Reading a nanobody interface on reactive intermediate/imine deaminase

The target, reactive intermediate/imine deaminase: MITPVTTDKAPKAIGPYSQAARAENFLFISGQISIDPSTNELQLFSGNATEQAKLVLKNLGAILASEKLTPNHVVKTTIFLKSMNDFAAINDVYANFFGTHKPARATVEVARLPKDVAVEIEAIACYT

The starting nanobody: EVQLVESGGGLVQAGGSLRLSCVASGITLKNDLLAWYRQPPGNERDWVATILDDDAFYADSVKGRFTVSRDNAKNTLYLQMNSLEPEDTATYYCWDYDHFIWGQGTLVTVSS

Folding the sequences together gives this model.
Amino acid sequence: MITPVTTDKAPKAIGPYSQAARAENFLFISGQISIDPSTNELQLFSGNATEQAKLVLKNLGAILASEKLTPNHVVKTTIFLKSMNDFAAINDVYANFFGTHKPARATVEVARLPKDVAVEIEAIACYT
Amino acid sequence: EVQLVESGGGLVQAGGSLRLSCVASGITLKNDLLAWYRQPPGNERDWVATILDDDAFYADSVKGRFTVSRDNAKNTLYLQMNSLEPEDTATYYCWDYDHFIWGQGTLVTVSS
């Protein structure tokens, strides 16, 4: 059974995807970029990857909360970066978001991201 | 100036109760994803509880003993701690996931 998840506290889906999907005891969260959910407008912060990551993680947190989950329920993340030069700054923001919780993680540099953002993060969470 | 300020810590006997407060200034806590963490002496910060709107989630070690709540009119996050145990001794921090801000912490010492 696959159940789509929708919340108005995160950016609306604008294409053929769900904000997240629940399958069994797992929540698969679509990659988040720096869109302000209250306006549905992209926020590039003049290319500042750190500020983009804060909004990305806030959007991730809103999807988790809509399913009564917290960042501590996240089991896996994937961080997509436009430039690996941003890794240290992004990692600091990421660490603050998760506190002492340490999901399994991959981080990769990509040729291009949607809307030319500097960072995108997707996650998998587990209900318990 | 954006700040989170915790208060209400102190020395308490095992089995006792304390209520911690986290008052925000420069930001509004309404609709934020908020949490309490604690750092036992010589250890890393551990997650304690999280609240969004009226929904609350707890670490297994505190479930049934601690209650997180908020008062939006006072811009304050609370942690009611009952049936305290010596293992609850720690510096307690509030965290705002929306604004990426920690408070400075309040020390709770639980004596046997």

The site covers a helical face of the target, including K54, L57, K58, G61, A65, V93, N96 and F97, with loop residues such as K9, K68, T70 and T100. At the start, the binder's CDR3 loop rests on the helices, CDR2 meets A65, K68 and T70, and the framework reaches N72 and T100. Numbering is sequential along each chain and follows no antibody scheme. All structures here are models, so read every effect on binding as a prediction.

Each step mutates the baseline, the best design so far, which is initially the starting nanobody.

Is the N31G variant predicted to be a stronger binder? No, a weaker one. Binder N31, in CDR1, only grazes target K9, yet the glycine variant cannot be placed reliably on the target. So faint a contact hardly explains this, though glycine may make the loop too flexible.

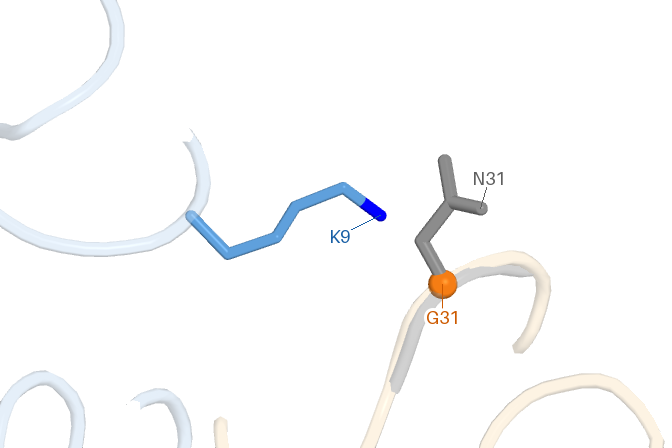
N31G near target K9, with the variant overlaid on the baseline pose, the old side chain in gray, the new residue in orange and the target in blue. These views use one predicted model apiece and draw its polar contacts as dashes; the text counts only contacts that most of the models share.

Does F100L leave the predicted affinity intact? No, it drops. Binder F100, in CDR3, lies against target K54, L57, V93 and F97, a largely hydrophobic patch. With leucine the binding arrangement becomes uncertain, so the smaller side chain may cover too little of the patch in this particular background.

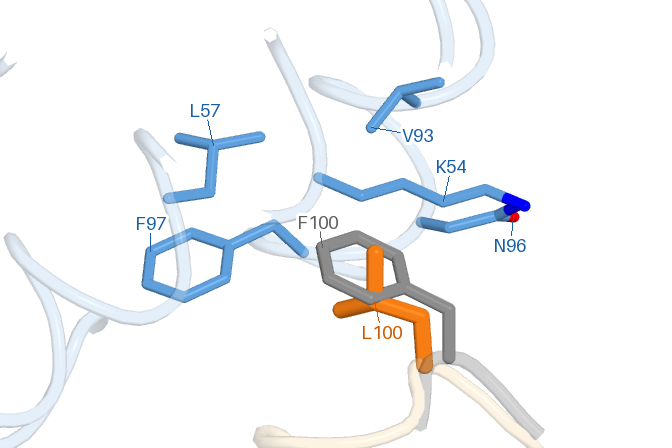
F100L beside target K54, L57, V93, N96 and F97.

Is predicted binding increased, decreased or unchanged by L33R/Y97R/F100W? Decreased. In the baseline, CDR1's L33 skims target G61, A65 and P71, CDR3's Y97 rests on target P71 and F97, and binder F100 covers the hydrophobic patch. No dependable complex emerges for the variant. Two positive charges and a larger ring may suit these mostly nonpolar surfaces poorly, but their effects cannot be separated.

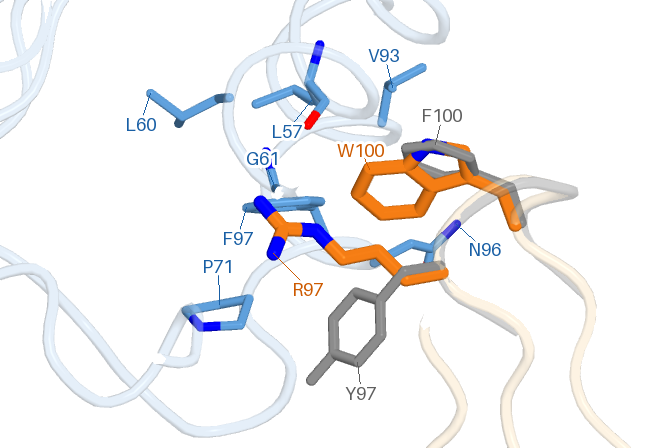
F100W and Y97R overlaid on the baseline pose, near target L57, P71, V93 and F97.

In the model, is Y97F affinity-enhancing, affinity-reducing or affinity-neutral? Affinity-reducing. The mutation removes only the hydroxyl from the binder ring that meets target P71 and F97, yet it leaves the nanobody's position in doubt. The tyrosine shows no hydrogen bond to the target, so the contacts do not explain the loss.

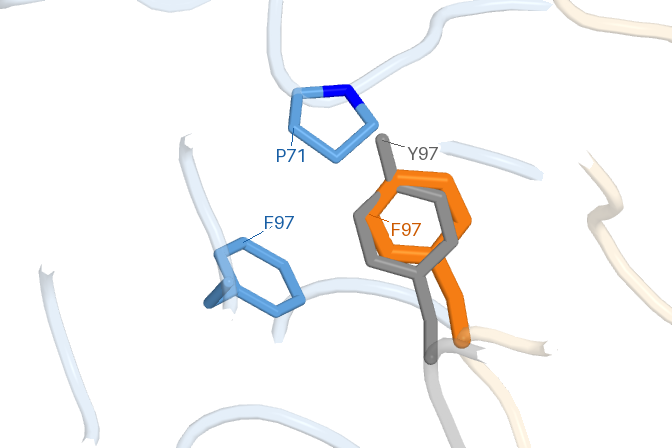
Binder Y97F beside target P71 and F97.

Is the T50D/Y97F/F100V variant expected to bind more strongly? No, more weakly, and with no settled orientation. T50D puts a charge where CDR2 touches target T70, and F100V shortens the side chain over the hydrophobic patch. Either could contribute, although Y97F is already unfavorable alone.

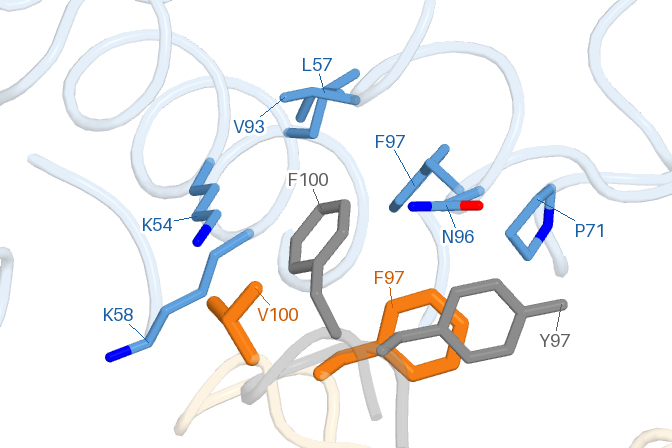
F100V and Y97F near target K54, L57, P71, V93 and F97.

Does L33I/L52N/F100L leave the computed affinity where it is? No, it increases greatly, and this variant becomes the baseline. Binder I33 sits against target K9, A62 and A65, where leucine made only glancing contacts. In CDR2, position 52 trades packing on target A65 for a hydrogen bond to K9. Binder L100 keeps target K54 and F97 and adds a backbone hydrogen bond to N96.

The wider interface shifts too. Binder N31 gains a backbone hydrogen bond to target K9, binder E44 meets target T100, and binder W47 moves from target N72 to T70, while binder T50 and D55 lose their packing. Since F100L alone is unfavorable, the gain presumably depends on one or both of its companions.

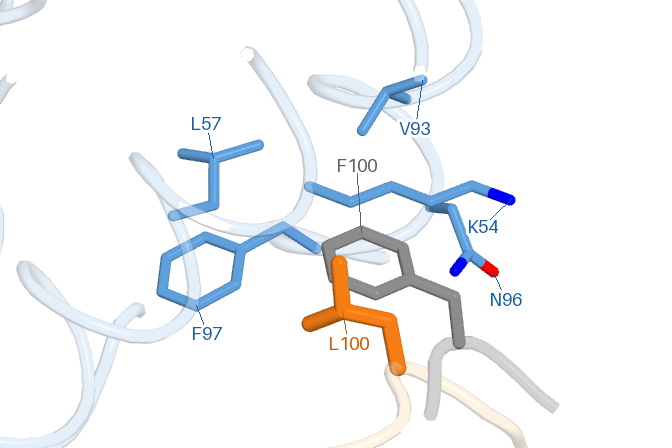
F100L, one of the three mutations, with target K54, L57, V93, N96 and F97.

Does A56P make modelled binding increase, decrease or stay the same? It increases, and the proline joins the baseline. This CDR2 position goes from no lasting contact to just brushing target K68. Meanwhile binder D55 gains a salt bridge to that lysine, and binder W47 reaches target H73. Proline restricts the backbone, so it may help by holding its neighbor in place.

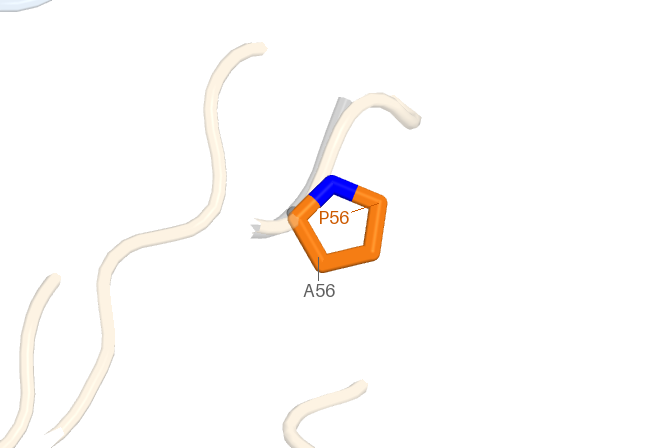
A56P in the binder, with no target residue near enough to draw.

Is D53E/D55F/L100F predicted to enhance affinity, reduce it or be neutral? To reduce it sharply. In the baseline, CDR2's D53 and D55 form salt bridges with target K9 and K68, and binder L100 meets target K54, N96 and F97. The variant lengthens one acid, removes the other and enlarges the leucine, and it has no credible bound position. Lost charge pairing is one plausible cause.

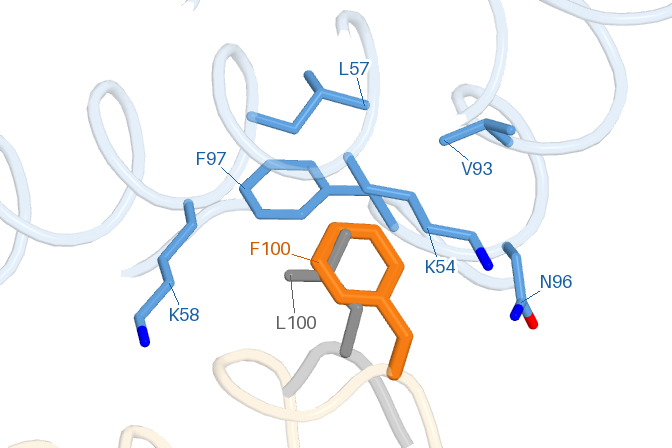
L100F among target K54, L57, K58, V93, N96 and F97.

Is N31L/N52A/L100T a stronger binder in the model? No, it is far weaker, and its contacts cannot be assigned. Binder N31 and N52 both hydrogen-bond to target K9 in the baseline, the former through a backbone bond. Alanine at 52 has no polar side chain to offer, while threonine at 100 brings a short, polar group to the hydrophobic patch. Both regions may suffer.

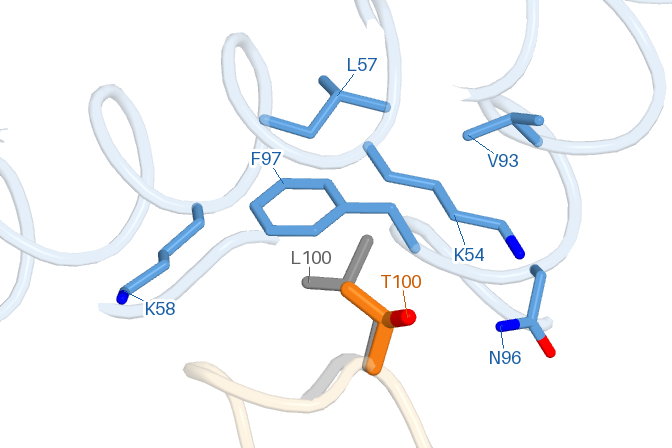
Binder L100T facing target K54, L57, K58, V93, N96 and F97.

Does the expected affinity survive D53N/F57I/L100V? No, it falls steeply. These mutations neutralize a binder acid paired with target K9, remove the CDR2 ring lying on target K68, and shorten the leucine that reaches target F97. The model finds no convincing placement, and no single mutation can be blamed.

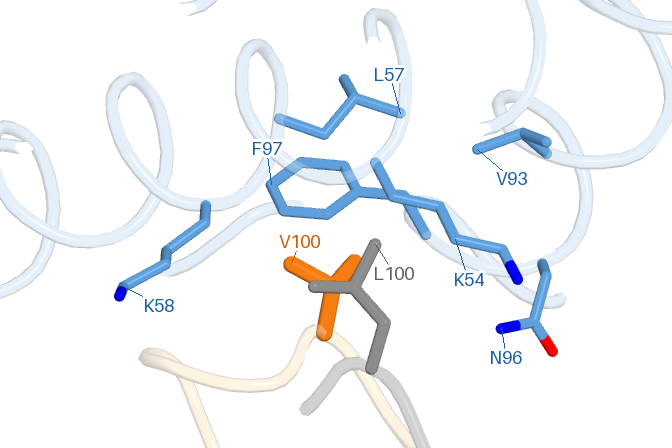
L100V near target K54, L57, K58, V93, N96 and F97.

Is the computed effect of D55I/F57W/W95F on binding an increase, a decrease or no change? A decrease. Binder W57 keeps the contact with target K68, hydrogen-bonds to its backbone and also reaches A65. However, binder I55 gives up the salt bridge to K68, and in CDR3, F95 only skims target N96 and F97, where tryptophan packed against F97. These losses seem to outweigh the new contacts.

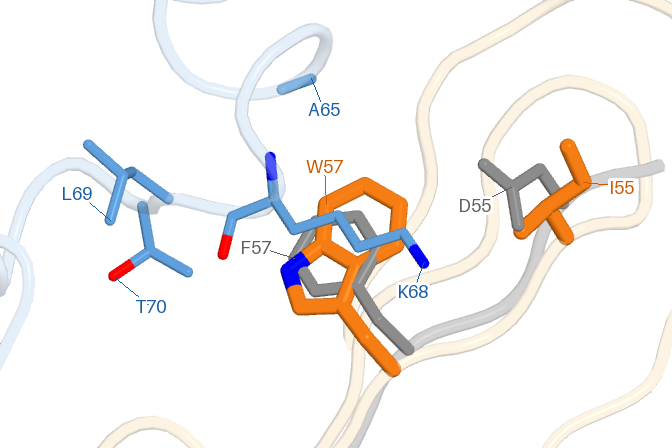
F57W and D55I beside target A65, K68, L69 and T70.

Is N31W/N52D/D53E affinity-enhancing, affinity-reducing or affinity-neutral by prediction? Affinity-reducing. All three binder positions still engage target K9: W31 retains the backbone hydrogen bond, D52 turns a hydrogen bond into a salt bridge, and E53 keeps its salt bridge and adds packing. The contacts offer no clear reason for the decline, a reminder that more interactions with one lysine need not improve a design.

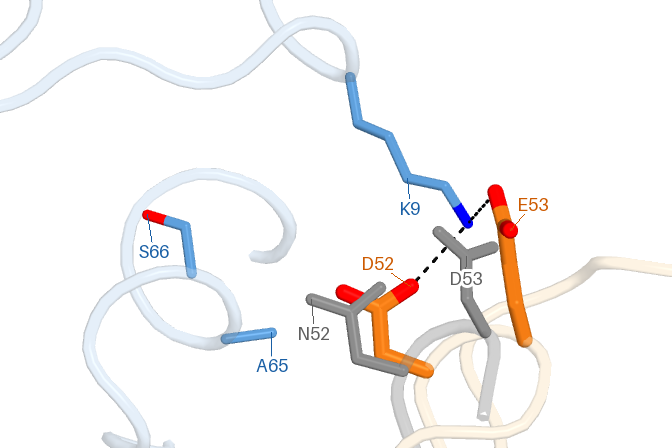
N52D and D53E with target K9, A65 and S66.

Is the Y97T variant predicted to bind more strongly? Yes, much more strongly, and it becomes the baseline. The binder's tyrosine lies against target G61 and P71, whereas threonine touches only G61, and binder L100 now reaches target L57. Glycine leaves the helix surface exposed, so a small side chain opposite it may let CDR3 settle closer.

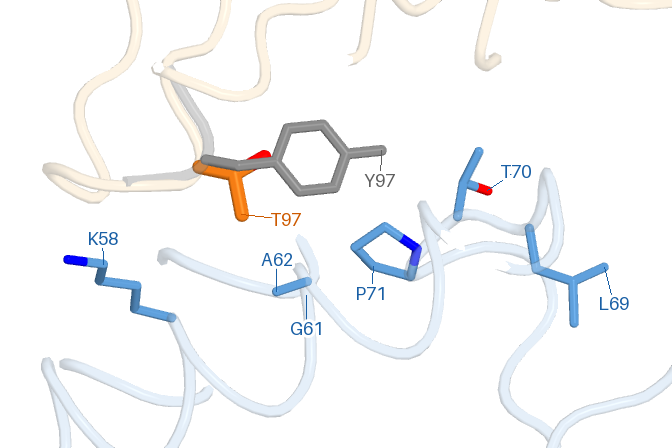
Y97T near target K58, G61, A62 and P71.

Does I33W/D53E/T97V preserve the modelled affinity? No, it drops heavily, and the complex is no longer well defined. Tryptophan may be too bulky for the space binder I33 fills against target K9, A62 and A65. Yet the variant also lengthens the acid paired with target K9 and swaps a hydroxyl for a methyl opposite target G61, so the cause remains open.

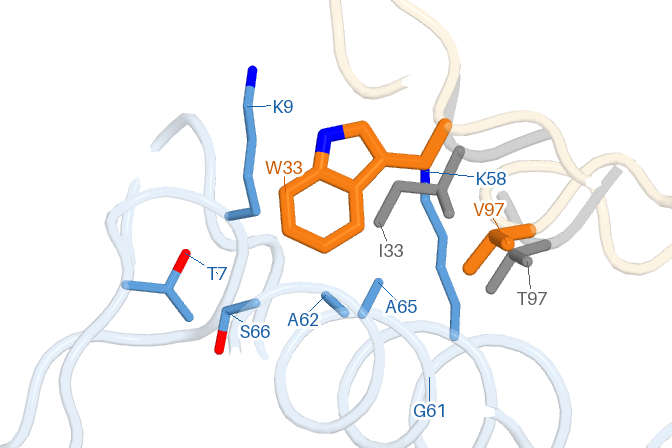
I33W and T97V among target K9, K58, G61, A62 and A65.

With N52L/T97Y/H99N, is expected binding increased, decreased or unchanged? Greatly decreased. Binder L52 touches target K9 without the hydrogen bond, Y97 returns to target G61 and P71, and CDR3 position 99 has no persistent contact in either form. Binder I33 loses target K9, and binder L100 loses target L57. That second loss fits the idea that tyrosine props CDR3 away from the helix.

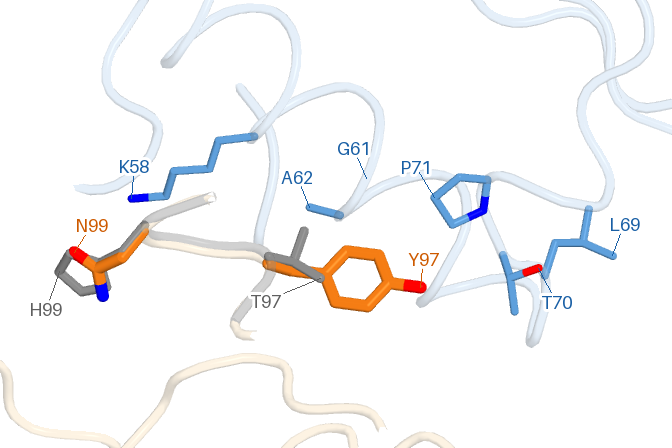
T97Y and H99N with target K58, G61, A62 and P71.

Is D98V computed to be affinity-enhancing, affinity-reducing or affinity-neutral? Strongly affinity-reducing. Both residues at this CDR3 position lie against target K58, but with valine, binder L100 loses target L57 and K58, and binder I33 loses target K9. Aspartate may complement the lysine's charge even without a salt bridge, or it may support the loop's shape.

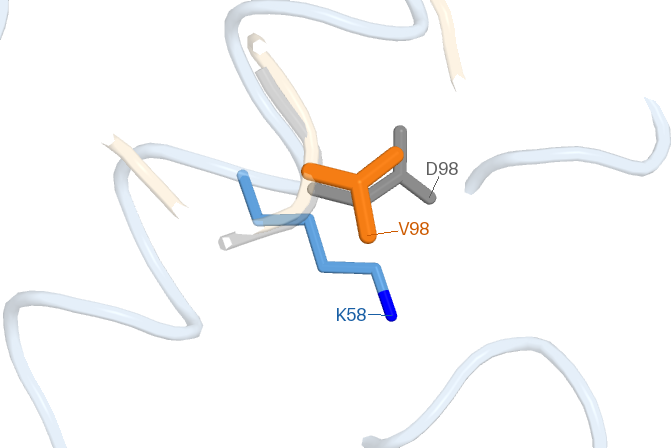
D98V beside target K58.

Is the N52D variant a stronger binder by prediction? No, it binds about as well, and the baseline keeps asparagine. The hydrogen bond to target K9 becomes a salt bridge. Binder D53 already pairs with that lysine, so a second acid may gain little beyond the cost of shedding its water.

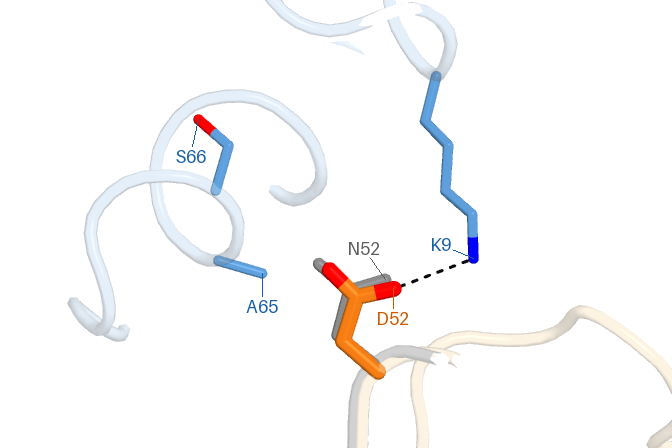
N52D near target K9, A65 and S66.

Does L100F leave the predicted affinity intact? No, it drops. Binder L100 contacts target L57, K58 and F97 and makes a backbone hydrogen bond to N96. Phenylalanine spreads over target K54, L57, V93, N96 and F97 but loses that bond and the K58 contact. The larger ring may displace the backbone in this setting.

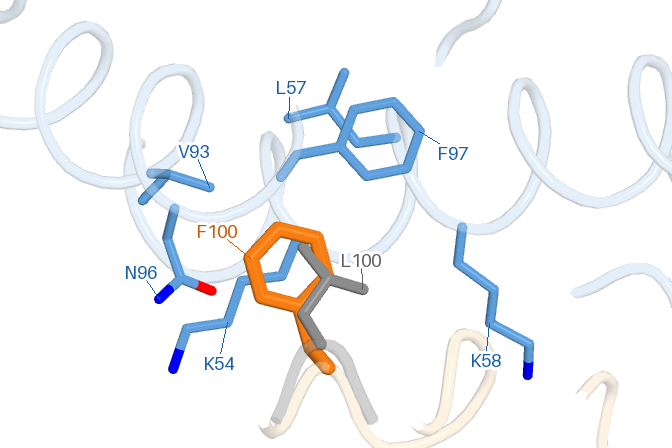
L100F against target K54, L57, K58, V93, N96 and F97.

The best design overall carries L33I/L52N/A56P/Y97T/F100L. It is predicted to bind far better than the start, with a confidently modelled interface.

Its sequence: EVQLVESGGGLVQAGGSLRLSCVASGITLKNDILAWYRQPPGNERDWVATINDDDPFYADSVKGRFTVSRDNAKNTLYLQMNSLEPEDTATYYCWDTDHLIWGQGTLVTVSS

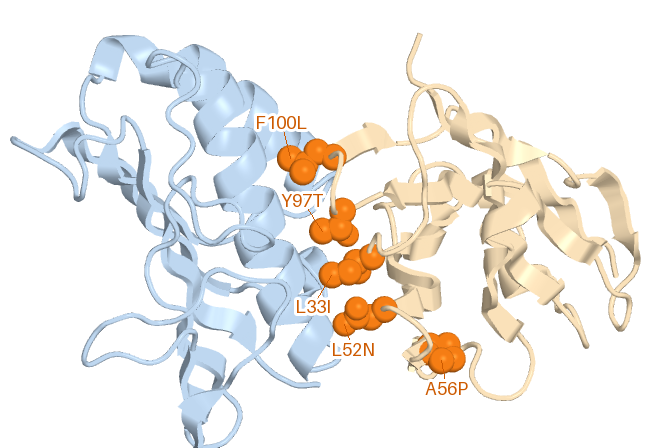
The whole final complex, with the target pale blue, the binder pale orange and the side chains that differ from the start as orange spheres.

On the target's helices, the predictions favor compact binder side chains: isoleucine at 33 against target A62 and A65, threonine at 97 over target G61, and leucine at 100 against target L57, K58 and F97, with a backbone hydrogen bond to N96. They also favor keeping binder D98 beside target K58 and, less certainly, binder W95 on target F97.

At the target's loop lysines, they favor polar and acidic partners. Binder N31, D53 and either asparagine or aspartate at 52 surround target K9, while binder D55 and F57 hold target K68, apparently helped by proline at 56. Framework residues E44, R45, W47 and W102 complete the interface at target T70, N72, H73, N96 and T100.

Once this arrangement is in place, the predictions argue against tyrosine at binder position 97, valine at 98 and phenylalanine at 100. Combined mutations also caution against bulk at 33 and against removing the acids at 53 and 55. These preferences depend on their surroundings, since leucine at 100 is disfavored in the starting nanobody and favored in the final one.